Researcher: How does a nanobody grip a patch where oily helical side chains sit beside charged residues and exposed loop backbone? The target is the Peptidase M4 C-terminal domain-containing protein from bacteria, or possibly one domain of it.

Target sequence: MNRGALKGPFFYGRRKPLPRNGGVHTNSGIVNKAAYLLSQGGTHYGVSVTGIGRDKMGNIFYRALAYYLTPTANFSQLRAACVQAAADLYGSTSQEVNAVKQAFNAVGVY

Starting nanobody: QVQLQESGGGLVQPGGSLRLSCAASGTGSIGFLMGWYRQAPGKERELVASIFGDDLAVYAESVEGRFTISRDNVKNTLYLQMNSLKPEDTAMYYCRDFSTFSWGQGTQVTVSS

Predicted structure:
């Protein structure tokens, strides 16, 4: 895999931590749980996920959304896009790719 | 089902500012992962900013430092503050909710002298 030859911006988008919002998170959907597990790690329904940190999680999802996800996507296509994005950024055999697969397995998306 | 409605677009001179809103209605709230996309005439729709809950925002290099994505979970509203606007920012701007993969209908931003 030649990561340096990827089309489009080689560098992923700029990350910016947000100030804590005064409101409470009310959405615990599939994407929320997968992103949380990928970032922080944990076990969900017996599936263990190795956390890779929020910066890498953000880079993976951003690249997936920017370059791989189509206008008519579904959750399985989001998984595939994130796996490909992680492979682009960190290598196809990386722990980051494995963590993405674990996170989506944990939320029942294959 | 969440319905998304963008607003806040308009005509502005280079260097000006606009704030876009994406309001959710219906029986749900906006999702954890939201994004702003834009589509210039003759071009493909492109992601310019994404937000993960109230924790992390990620931007395209072309808008970094000039655009700020934010959300208000009580109002179920996503925002895009656009400063230092350039003619290249002229596009139809769409918000997208990745918990439902829903799109808004778009709001036109035109930057010209």

Modeller: It has to cover the oily surface without stranding polar groups. However reasonable they sound, all the structures and binding effects here are computed, not measured. Numbering runs sequentially along each chain, with no antibody scheme. Each mutant is compared with the reference, the best design so far.

Researcher: Would Y59H/F101W make the nanobody a stronger or weaker binder?

Modeller: Weaker, by prediction. In CDR2, position 59 only grazes the target either way. In CDR3, F101 lies against target A73, N74, F75 and L78. Tryptophan trades N74 for L69 and hydrogen-bonds to the A73 backbone, but the pose shifts and binder R96 loses its bond to the target T70 backbone. The larger ring may displace its neighbours, though neither swap is isolated.

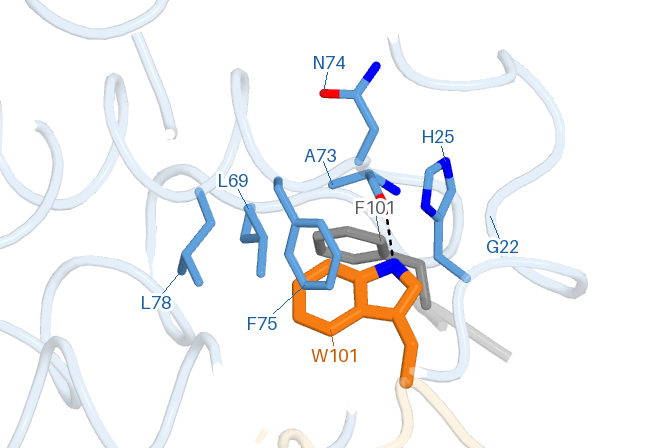
F101W near target L69, A73, F75 and L78, with the old side chain gray, the new one orange and target residues blue. Dashes in these pictures mark polar contacts in a single prediction; the description keeps to bonds found in a majority of the models.

Researcher: How does F32L/L33V in CDR1 change binding?

Modeller: It sharply erodes predicted binding. F32 rests on target N32 and A35, and L33 on V31, F61 and L65. The mutant has no reliable pose, so its contacts are unknown. Both side chains shrink and may no longer reach the helices.

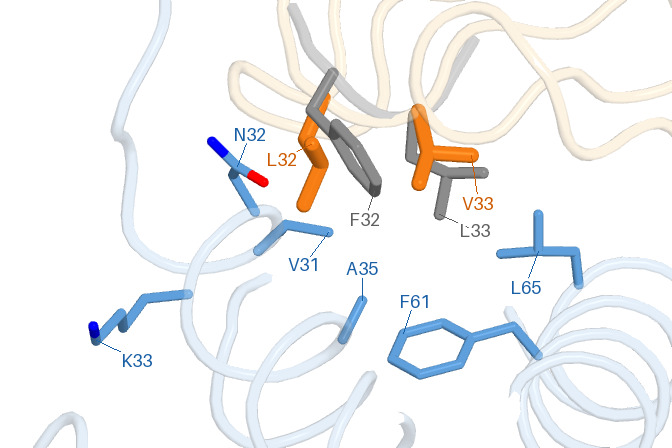
F32L/L33V with target V31, N32, A35, F61 and L65.

Researcher: Does D54E in CDR2 reduce binding?

Modeller: No, predicted binding holds about level. The aspartate only brushes the target, and glutamate finds no lasting partner, although the pose moves. This acid seems peripheral. The reference stays.

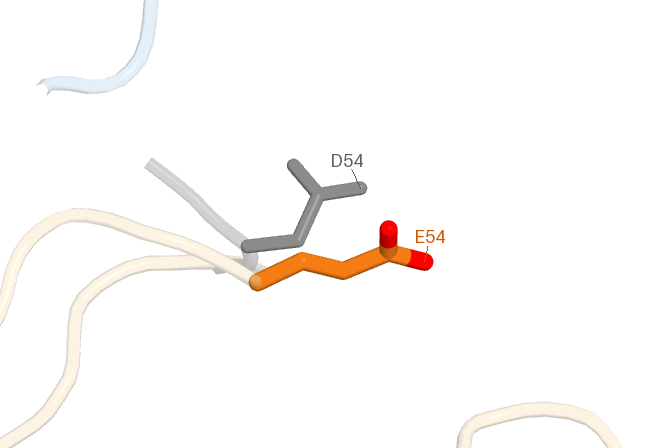
D54E, with no target residue close enough to be drawn.

Researcher: What follows from F98Y in CDR3?

Modeller: Decline, in the model. Both rings lie on target L65 and L69, but the binder's framework Y37 loses its hydrogen bond to the L65 backbone. The added hydroxyl may disturb that arrangement among the leucines.

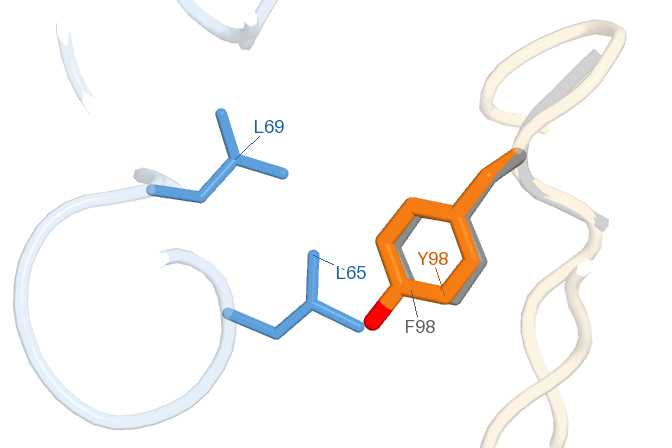
F98Y with target L65 and L69.

Researcher: Is D55M in CDR2 stronger or weaker?

Modeller: Stronger, as predicted, and it becomes the reference. The aspartate forms a salt bridge with target R54. Methionine instead packs against R54 and M57, while its backbone hydrogen-bonds to R54 and to the backbone of target L18. Binder S29 also gains a bond to target N27. An exposed salt bridge competes with water, so covering arginine's hydrocarbon stem may be worth more.

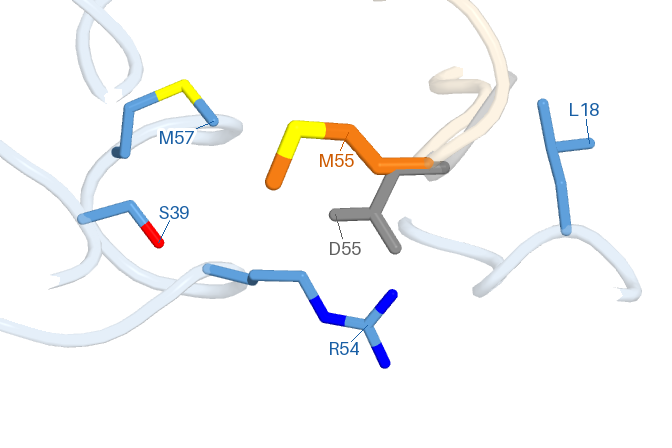
D55M with target L18, R54 and M57.

Researcher: What does V58L/T100N do to binding?

Modeller: It boosts modelled binding, and both swaps carry forward. In CDR2, leucine keeps valine's contacts with target G58 and Y62 but drops G13 and R15. Position 100, in CDR3, has no steady partner before or after. The pose shifts, bringing binder S99 onto target S28 and breaking CDR1's hydrogen bonds to target N27. These contacts don't clearly explain the gain.

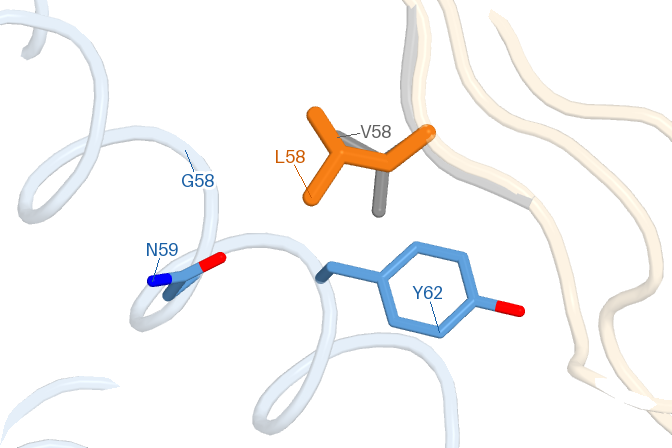
V58L with target G58, N59 and Y62.

Researcher: Does G28Q/Y59F reduce binding?

Modeller: No, it is expected to stay about the same. Position 28, in CDR1, remains out of steady contact. As the pose moves, the ring at 59 exchanges target R3 for F10 and Y12. New aromatic neighbours bring no net benefit here, and the reference stands.

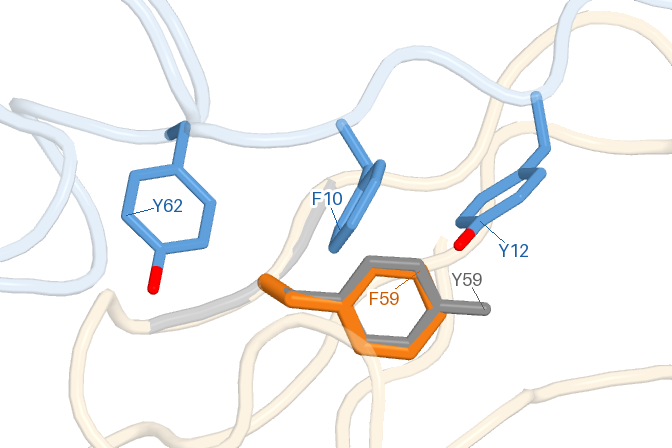
Y59F with target F10, Y12 and Y62.

Researcher: A verdict on S50I in CDR2?

Modeller: Improvement, by prediction, making this the reference. Serine scarcely reaches target Y62 and L65, whereas isoleucine packs against both. It probably fills a hydrophobic gap that a small polar side chain leaves open.

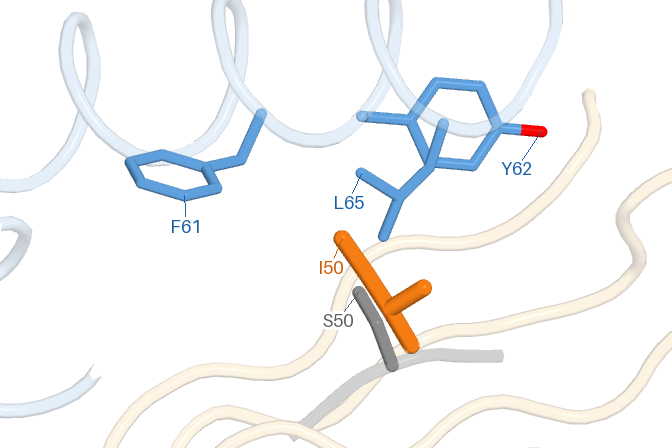
S50I with target F61, Y62 and L65.

Researcher: Would you call F52E/D54E stronger or weaker?

Modeller: Far weaker, in the prediction. CDR2's F52 covers target A35, M57, G58 and F61, while D54 just skims L6. No dependable pose emerges for the mutant. Since D54E alone is neutral on an earlier reference, the likely cause is replacing the ring at 52 with a charge on a nonpolar surface.

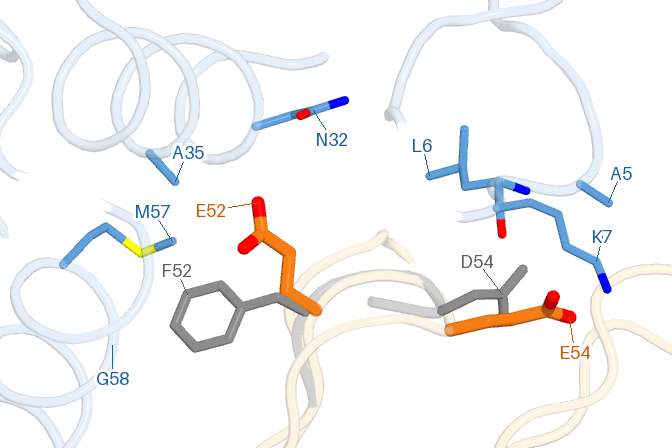
F52E/D54E with target L6, A35, M57 and G58.

Researcher: How does L56I/S99T affect binding?

Modeller: It erodes computed binding severely. In CDR2, residue 56 moves from target R54 to target D55. In CDR3, serine's faint contacts give way to a threonine hydrogen bond with target N32. But in the shifted pose, binder L33 leaves target V31 and L65, and binder Y37 loses its backbone partner. The new bond apparently cannot repay those losses.

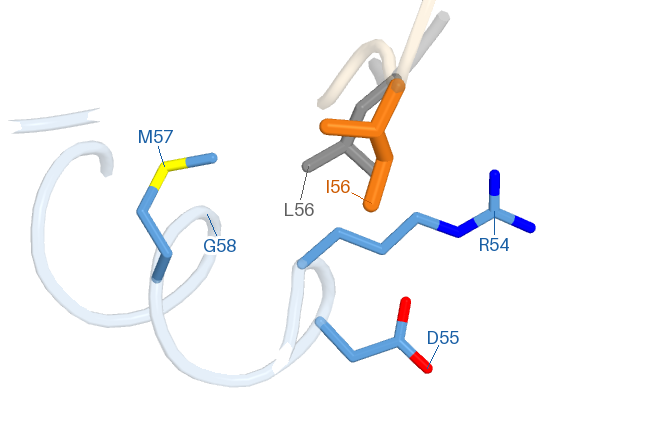
L56I with target R54, D55, M57 and G58.

Researcher: Does L56I/L58I reduce binding?

Modeller: Yes, a reduction is predicted. The pose shifts, yet residue 56 still meets target R54, and residue 58 still meets G58 and Y62. The contacts leave this unexplained, though branching nearer the backbone may fit less well.

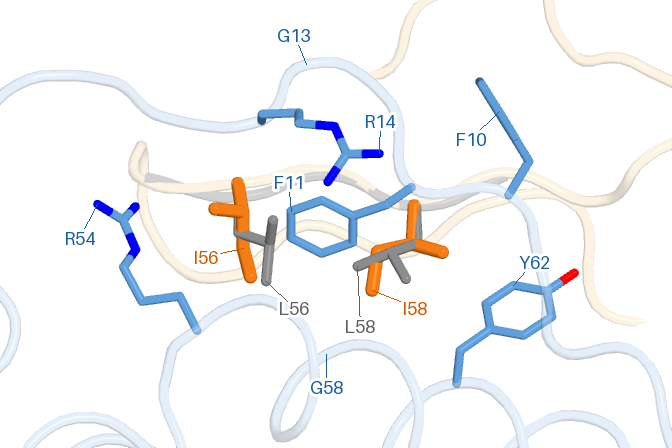
L56I/L58I with target R54, G58 and Y62.

Researcher: Can you sum up I50F/R96Y?

Modeller: Decline, and a large one in the model. Phenylalanine at 50 adds target F61 to Y62 and L65. However, CDR3's R96 hydrogen-bonds to the backbone of target T70 and P71, and tyrosine merely grazes P71. The pose shifts, and binder L33, F52 and L56 shed contacts. Losing arginine's hydrogen-bond donors, crowding at 50, or both could be responsible.

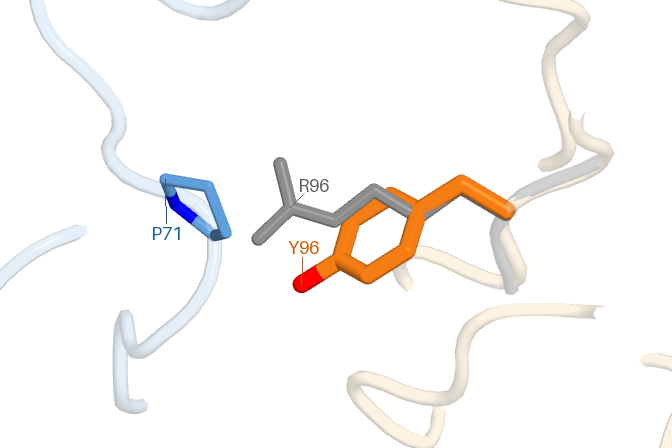
R96Y with target P71.

Researcher: Is F101I stronger or weaker?

Modeller: Much weaker, by prediction. Phenylalanine sits among target L69, A73, N74, F75 and L78, while isoleucine only brushes P71, T72 and A73. Being hydrophobic is seemingly not enough, as this pocket appears to need the ring's reach and flat shape.

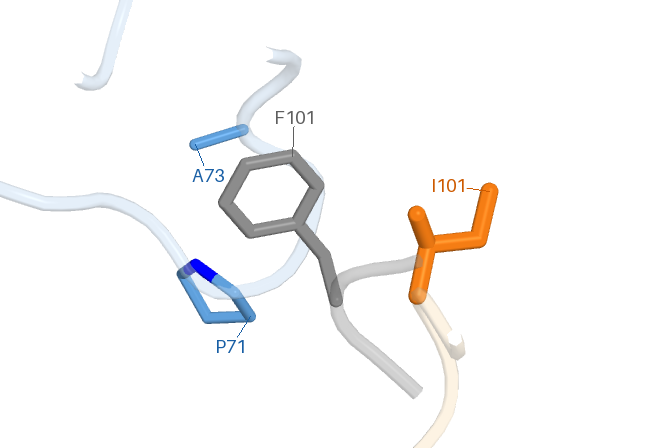
F101I with target P71 and A73.

Researcher: What does I50V/F98W do to binding?

Modeller: It erodes predicted binding. Valine still touches target Y62 and L65, with one carbon fewer. Tryptophan keeps target L65 but loses L69. In the altered pose, binder F101 also leaves L69, and R96 loses its bond to target T70. Underfilling at 50 or overfilling at 98 could each contribute.

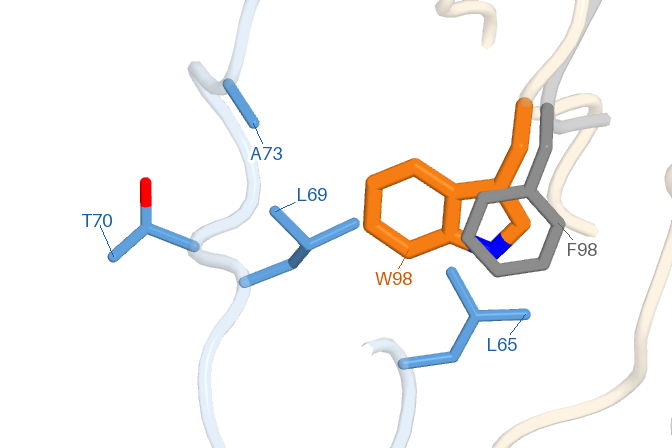
F98W with target L65, L69, T70 and A73.

Researcher: Does F32Q/S99I reduce binding?

Modeller: Yes, heavily, according to the model. In the reference, F32 rests on target N32, and S99 lightly touches N27 and F75. The mutant has no trustworthy pose. Both mutants that remove F32 end this way, and both that put a branched residue at 99 fare badly, so either swap could be responsible.

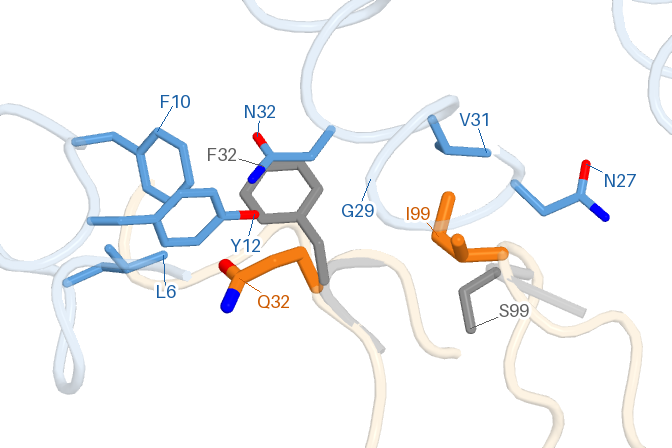
F32Q/S99I with target N27, V31 and N32.

Researcher: And a verdict on L56Y/A57P in CDR2?

Modeller: Improvement, as computed, and both swaps are kept. Leucine packs against target R54. Tyrosine does too, but also reaches M57 and G58 and hydrogen-bonds to the R54 backbone. Position 57 makes no steady contact as either residue, though proline may stiffen the loop. The tyrosine offers the more visible explanation, but neither swap is tested alone.

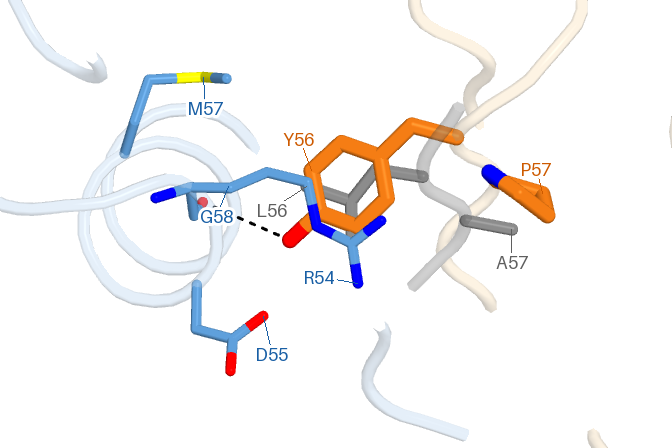
L56Y/A57P with target R54, D55, M57 and G58.

Researcher: Which design is best overall?

Modeller: That last mutant, carrying S50I/D55M/L56Y/A57P/V58L/T100N. It is predicted to bind far better than the start, with a confidently modelled interface.

Final nanobody: QVQLQESGGGLVQPGGSLRLSCAASGTGSIGFLMGWYRQAPGKERELVAIIFGDMYPLYAESVEGRFTISRDNVKNTLYLQMNSLKPEDTAMYYCRDFSNFSWGQGTQVTVSS

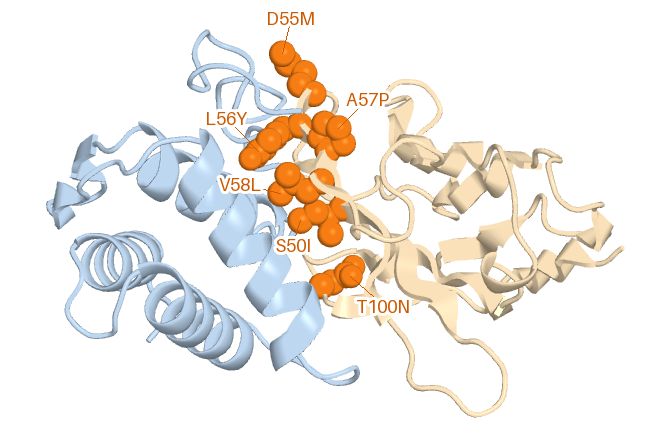
The whole final complex, with the target pale blue, the binder pale orange and side chains that differ from the start as orange spheres.

Researcher: So what does this target want from a binder?

Modeller: The predictions favor closely fitted hydrophobic cover of its helices, especially F61, Y62 and L65. The binder supplies aliphatic side chains at L33, L47, I50 and L58, with phenylalanines at 32 and 52. F98 covers target L65 and L69, and F101 fills the pocket by F75 and L78. Near target R54, methionine at binder position 55 is favored over aspartate, and tyrosine at 56 does well alongside proline at 57.

They also favor keeping hydrogen bonds to the target's backbone: binder Y37 to L65, Y56 to R54, R96 to T70 and P71, and W103 to P71. The clearest things to avoid are isoleucine at 101, a hydroxyl on the ring at 98, and probably a charge at 52. On paired swaps alone, the predictions also discourage shrinking 32 and 33, replacing R96, tryptophan at 98 or 101, and branching near the backbone at 56 or 99.